A binder for this site on the bacterial SMc04008-like domain-containing protein faces a mixed chemical problem. The mostly helical surface sets greasy methionine and isoleucine side chains beside polar asparagines, with positive and negative charges nearby. Covering it means displacing water while still giving the polar groups partners.

The target sequence is: MDTDLQTQIEAAAFRRLLEHLQQHTEVQNIDLMNLAGFCRNCLAKWYRAAAAEHSQTLSEPQAREAVYGMPYEDWKRLHQK

The starting design, a 66-residue minibinder, is: NPYSFEEAKAELREVLGQYAEAVDEVETEDALSDLINDIYYDYRKEPAGFSAEAERLLKDLYREFV

All the structures and binding outcomes here come from computation, and none has been measured. Each step makes one or two substitutions in the binder and is compared with the running best, which begins as the starting design.

## Step 1: Tyr62 and Arg63

What happens with Tyr62 to Ile and Arg63 to Thr? Predicted affinity decreases sharply. Both positions lie in the binder's fourth helix, where Tyr62 rests against target Asn29, Ile30 and Met33, while Arg63 touches target Ile30 and makes a backbone hydrogen bond to target Gln80. The variant cannot be placed reliably on the target. Shorter, branched side chains may cover this patch poorly, though the two effects cannot be separated.

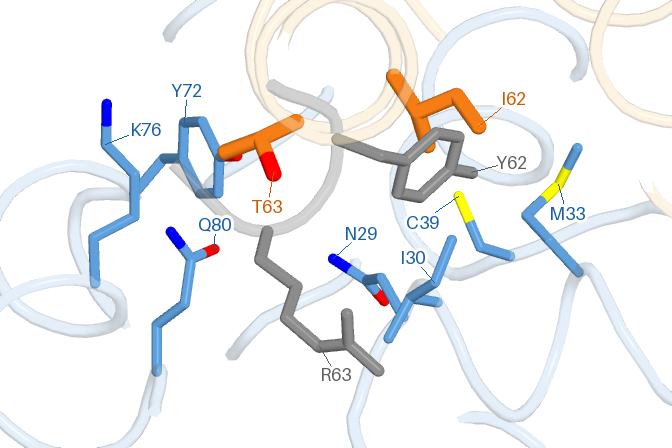
Tyr62 to Ile and Arg63 to Thr, with old side chains in gray, new ones in orange, and target residues including Asn29, Ile30, Met33 and Gln80 in blue. Throughout, dashed lines are the polar contacts of just the one model drawn; some don't hold up in repeat predictions, and the text doesn't count them.

## Step 2: Tyr40

How does Tyr40 to Ser fare? It is computed to be strongly unfavorable. From the binder's third helix, the tyrosine lies against target Met33 and Asn34 and hydrogen bonds to the latter. With serine, no dependable complex emerges. It keeps a hydroxyl but probably lacks the reach and surface that the ring supplies.

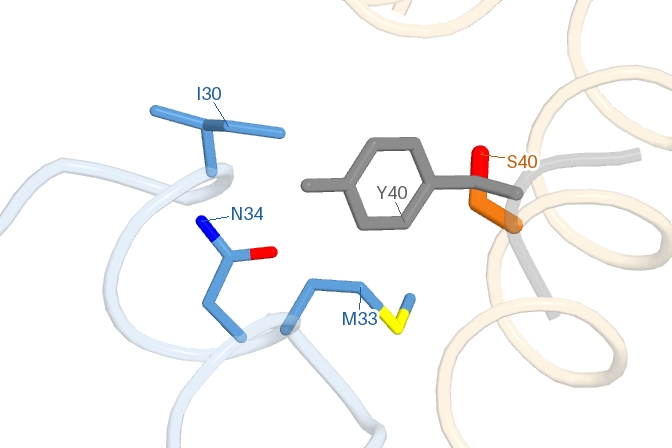
Tyr40 to Ser beside target Ile30, Met33 and Asn34.

## Step 3: Lys45 and Tyr62

What about changing binder Lys45 to His and Tyr62 to Met? The modelled interaction gets much stronger, and this becomes the running best. Met62 keeps the contacts with target Asn29 and Ile30 but gives up Met33, while neither residue at position 45 touches the target consistently.

Elsewhere, binder Ser33 gains a hydrogen bond to target Lys76 and binder Asp34 a salt bridge to target Arg64, although binder Arg63 loses its bond to target Gln80. Flexible methionine may let the helices settle differently, but this step isolates neither substitution.

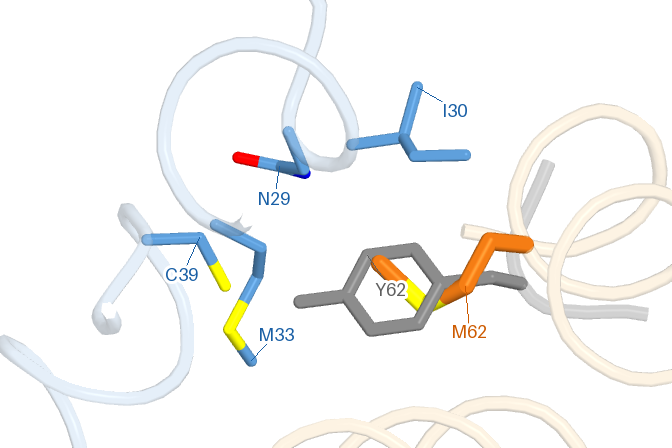
Tyr62 to Met beside target Asn29, Ile30 and Met33.

## Step 4: Tyr41 and Arg44

What do Tyr41 to Ile and Arg44 to Ser do in the third helix? They are expected to reduce affinity greatly. Binder Tyr41 covers target Met33 and Cys42, whereas isoleucine reaches only Cys42. Binder Arg44 lies along target Met33 and Asn34 and hydrogen bonds to their backbone, whereas serine only grazes Met33. Uncovering that methionine from two positions is a plausible cause.

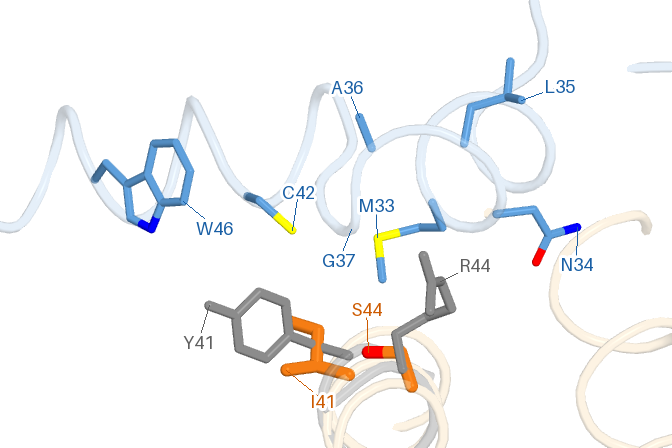
Tyr41 to Ile and Arg44 to Ser near target Met33, Asn34 and Cys42.

## Step 5: Asp38 and Arg63

How do Asp38 to Phe and Arg63 to Ala compare with the running best? The pair is expected to hurt badly, and its bound arrangement is uncertain. Phenylalanine cannot replace the salt bridge from binder Asp38 to target Lys45, and alanine offers little of the chain that Arg63 lays against target Ile30. Either loss could matter.

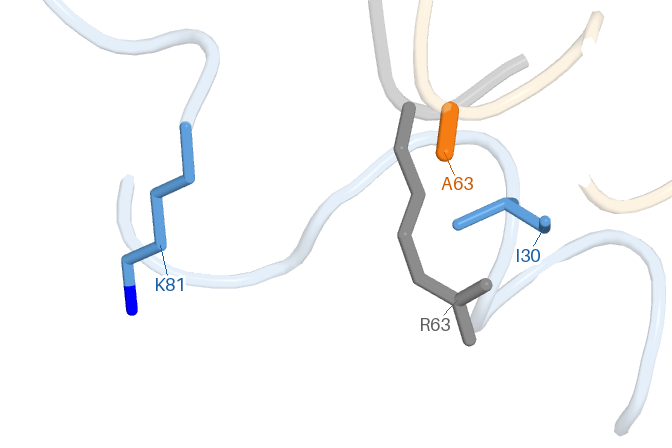
Arg63 to Ala with target Ile30 and Lys81.

## Step 6: Lys59 and Met62

What follows from Lys59 to Arg and Met62 to Ile? The modelled interaction gets much weaker, leaving no trustworthy structure to inspect. Both original residues contact target Ile30, and Met62 also meets target Asn29. As in step 1, branching near the backbone may fit position 62 poorly, but isoleucine again arrives with a second substitution.

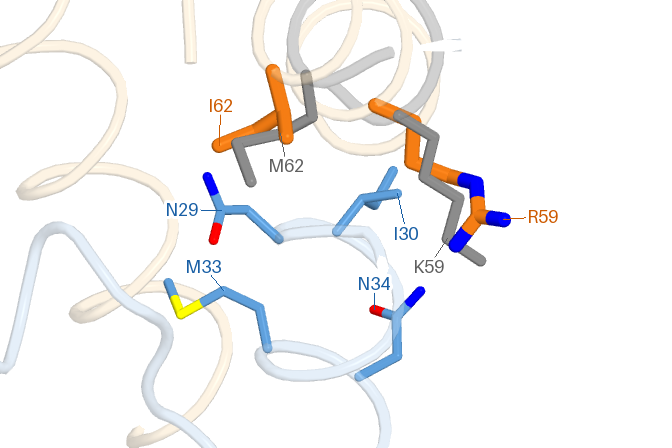
Lys59 to Arg and Met62 to Ile around target Asn29, Ile30, Met33 and Asn34.

## Step 7: Asp38

What does Asp38 to Ile do alone? Predicted affinity falls steeply. The salt bridge from the third helix to target Lys45 disappears, and isoleucine finds no lasting partner. Binder Met62 and Val66 also lose their packing against target Asn29. The charge pair appears to help seat the wider interface.

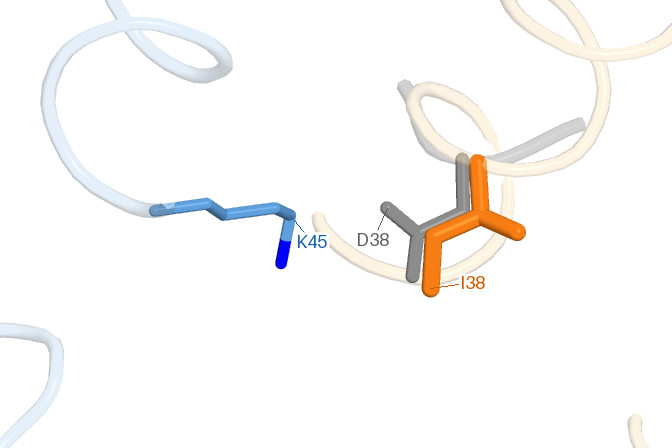
Asp38 to Ile opposite target Lys45.

## Step 8: Asp30

And Asp30 to Leu, earlier in the same helix? It is computed to be highly unfavorable. The aspartate pairs with target Arg64 while sitting near the like charge of target Glu73. Leucine instead presses against target Tyr72 and Glu73. New hydrogen bonds form elsewhere, but binder Asp34 loses its salt bridge to target Lys45. A bulky, greasy group may be a poor match for this charged area.

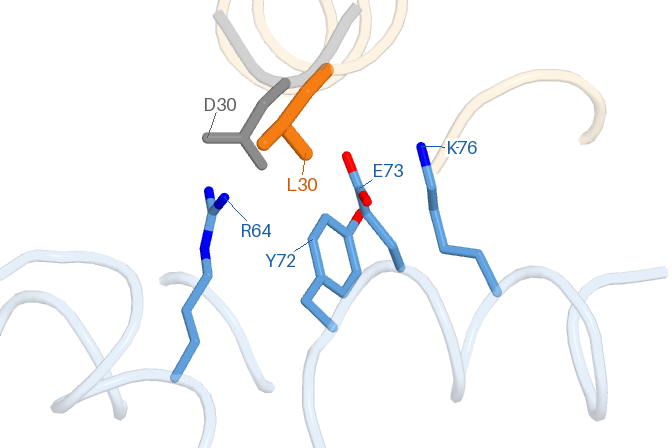
Asp30 to Leu among target Arg64, Tyr72, Glu73 and Lys76.

## Step 9: Val66

How does the binder's terminal residue respond to Val66 to Tyr? This is expected to reduce affinity severely. Valine nestles against target Asn29 and makes backbone hydrogen bonds to target Asn29 and Tyr72. The tyrosine variant has no well-defined placement, perhaps because its large ring crowds the chain end away from those partners.

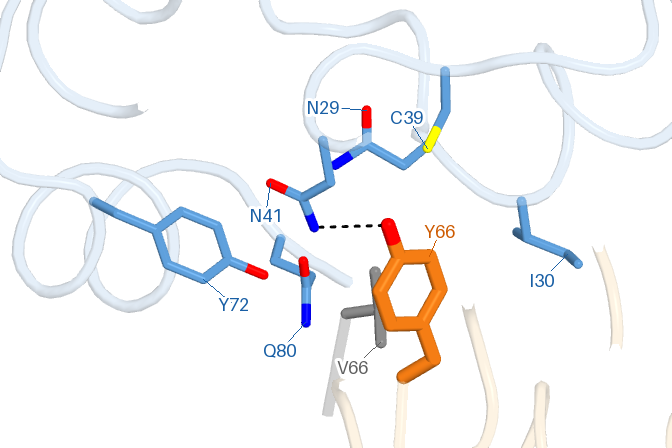
Val66 to Tyr near target Asn29, Asn41, Tyr72 and Gln80.

## Step 10: Arg44

What is the effect of Arg44 to Val? Predicted affinity increases, and Val44 joins the running best. Valine still touches target Met33, though arginine's packing on Asn34 and its hydrogen bonds to the target backbone are gone. Next door, binder His45 gains a hydrogen bond to the backbone of target Gly37. A compact nonpolar group may cover the methionine while letting the histidine approach.

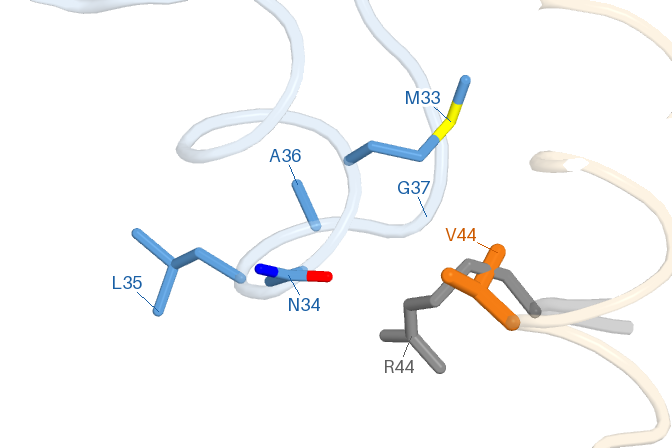
Arg44 to Val beside target Met33, Asn34 and Gly37.

## Step 11: Asn37 and Met62

What if Asn37 to His accompanies Met62 to Tyr? The modelled interaction gets weaker. Binder Asn37 only brushes the surface, whereas histidine sits against target Met33, Asn41, Cys42 and Lys45. Binder Tyr62 regains target Met33, but Val66 stops packing against target Asn29. The larger rings add contact, possibly at the expense of overall fit.

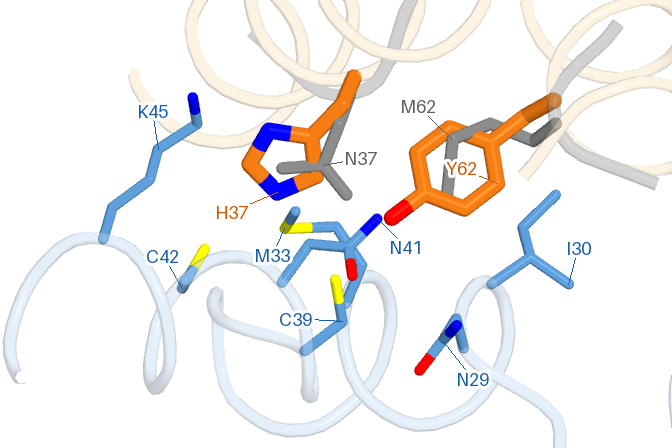
Asn37 to His and Met62 to Tyr with target Asn29, Ile30, Met33, Asn41, Cys42 and Lys45.

## Step 12: Met62

Where does Met62 to His lead? It is expected to hurt. Histidine touches target Asn29 and Ile30 just as methionine does, yet binder His45 loses its hydrogen bond to target Gly37 and binder Val66 its packing on target Asn29. A pliable nonpolar chain seems to suit this spot better than a rigid polar ring.

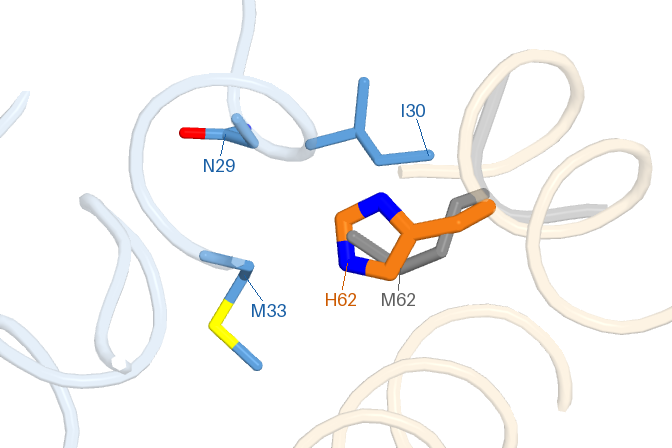
Met62 to His against target Asn29, Ile30 and Met33.

## Step 13: Asp30 and Val44

How do Asp30 to Thr and Val44 to Glu fare together? Predicted affinity decreases greatly, and the binder's position becomes unclear. Threonine cannot form aspartate's salt bridge to target Arg64, and glutamate puts a charge where valine meets target Met33. Burying that charge could be costly, although neither substitution is tested alone.

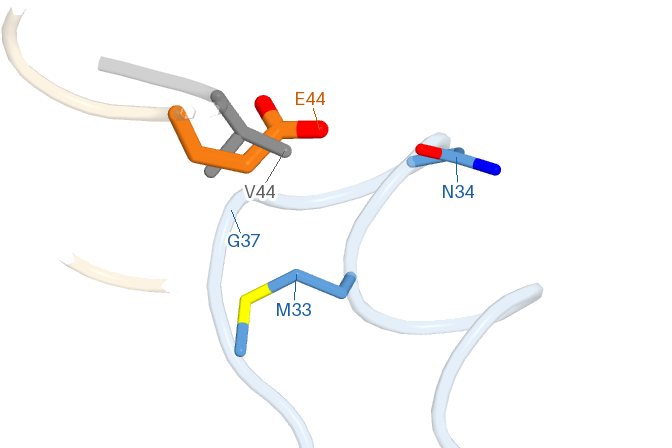
Val44 to Glu near target Met33, Asn34 and Gly37.

## Step 14: Asn37 and His45

What comes of Asn37 to Asp with His45 to Phe? The combination is computed to be very unfavorable. Binder Asp37 turns light contact into a hydrogen bond with target Asn41 and salt bridges with target Lys45 and Arg64, though it also nears target Glu60. Meanwhile, binder Asp34 loses its bridge to that lysine and Asp30 its bridge to that arginine, so the acids may be competing. Binder Phe45 gives up histidine's hydrogen bond to target Gly37 and merely skims target Trp46.

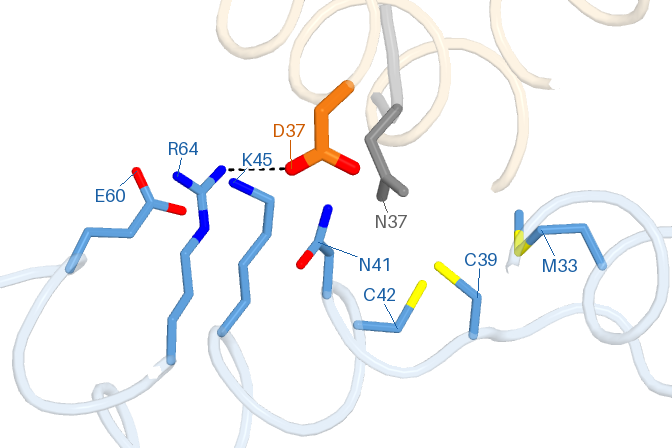
Asn37 to Asp among target Asn41, Lys45, Glu60 and Arg64.

## Step 15: Ser33 and Val66

What about Ser33 to Asp and Val66 to Ala? They are expected to reduce affinity. Binder Asp33 replaces serine's hydrogen bond to target Lys76 with a salt bridge and touches target Tyr72, but lies near negatively charged target Glu73. Binder Ala66 keeps the backbone hydrogen bonds and adds one to target Asn41, while losing valine's packing on target Asn29. Repulsion or lost packing may outweigh the gains.

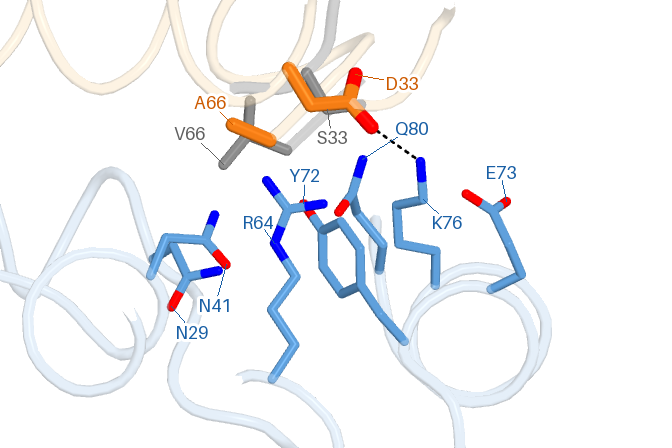
Ser33 to Asp and Val66 to Ala with target Asn29, Asn41, Tyr72, Glu73 and Lys76.

## Step 16: His45

What does His45 to Met change? The modelled interaction gets far weaker. Histidine rests on target Gly37, in a loop, and hydrogen bonds to its backbone, while methionine hardly makes contact. With no other contacts changing, the polar ring's fit against that backbone is the likely difference.

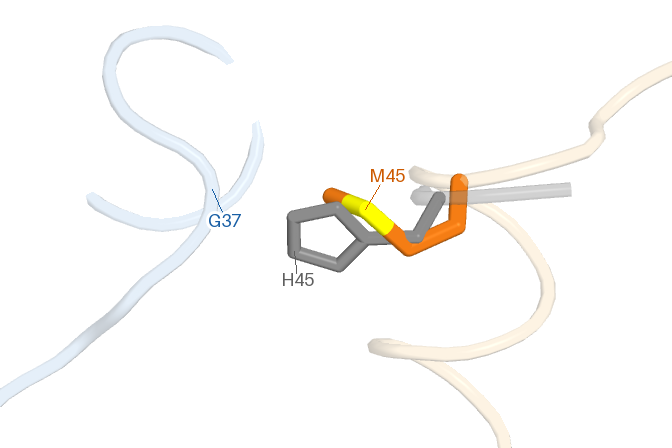
His45 to Met beside target Gly37.

## Step 17: Asp30 and Glu64

What happens with Asp30 to Ala and Glu64 to Gln? The pair is expected to enhance affinity and is kept. Binder Ala30 has no persistent contact, giving up the salt bridge to target Arg64 but also escaping the like charge of target Glu73. In the fourth helix, binder Gln64 makes a backbone hydrogen bond to target Gln80, which glutamate scarcely touches.

Binder Asn37 gains a hydrogen bond to target Asn41, while binder Ser33 and Asp34 lose their links to target Lys76 and Lys45, respectively. Shedding negative charge without adding leucine's bulk may help, though the credit cannot be divided.

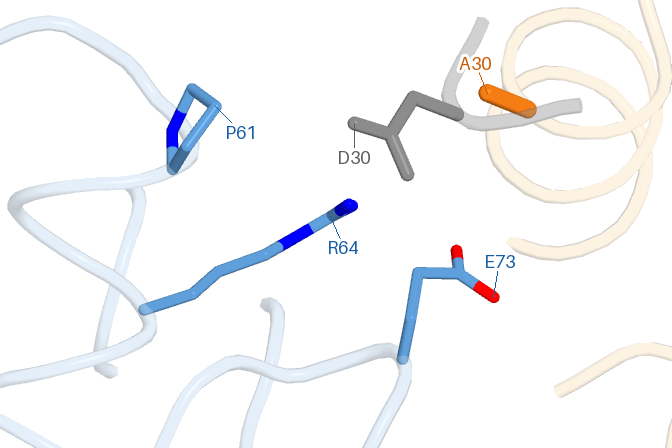
Asp30 to Ala near target Pro61, Arg64 and Glu73.

## The overall best and what the predictions favor

The design from step 17 is the overall best, with predicted binding much stronger than at the start and a confidently modelled interface. It carries Asp30 to Ala, Arg44 to Val, Lys45 to His, Tyr62 to Met and Glu64 to Gln.

Its sequence is: NPYSFEEAKAELREVLGQYAEAVDEVETEAALSDLINDIYYDYVHEPAGFSAEAERLLKDLMRQFV

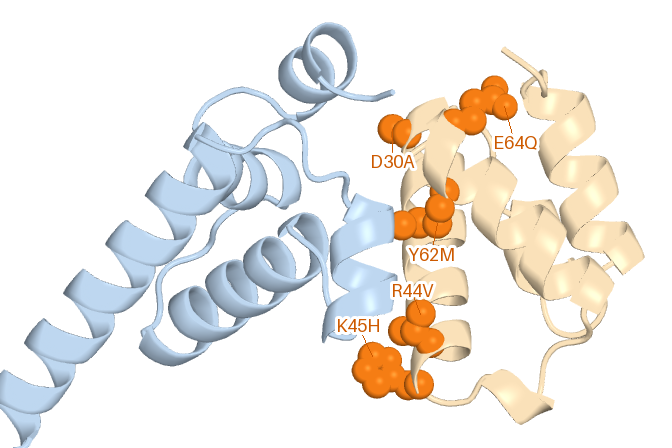
The whole final complex, with the target in pale blue, the binder in pale orange and the side chains that differ from the start as orange spheres.

The predictions favor a well-fitted cover over target Ile30 and Met33. On the binder, that means tyrosines at 40 and 41, compact valine at 44 and flexible methionine at 62, flanked by the long chains of Lys59 and Arg63.

Around that core, they favor specific polar partners: binder Asp38 for target Lys45, binder Asp34 for target Arg64, binder Asn37 for target Asn41, and binder His45 for the backbone of target Gly37. Binder residues 64 to 66 add backbone hydrogen bonds, with valine preferred over tyrosine at the end. Single substitutions give the clearest support to Asp38, Tyr40, Val44, His45, Met62 and Val66.

The modelled results argue against shrinking binder Tyr40, putting nonpolar residues at 38 or 45, or adding bulk at 30 or 66. Extra acids at 33, 37 and 44 also look unpromising, although each appears only in a paired substitution. On this surface, more contacts do not reliably bring higher predicted affinity, and each side chain is best judged along with what its neighbors gain or lose.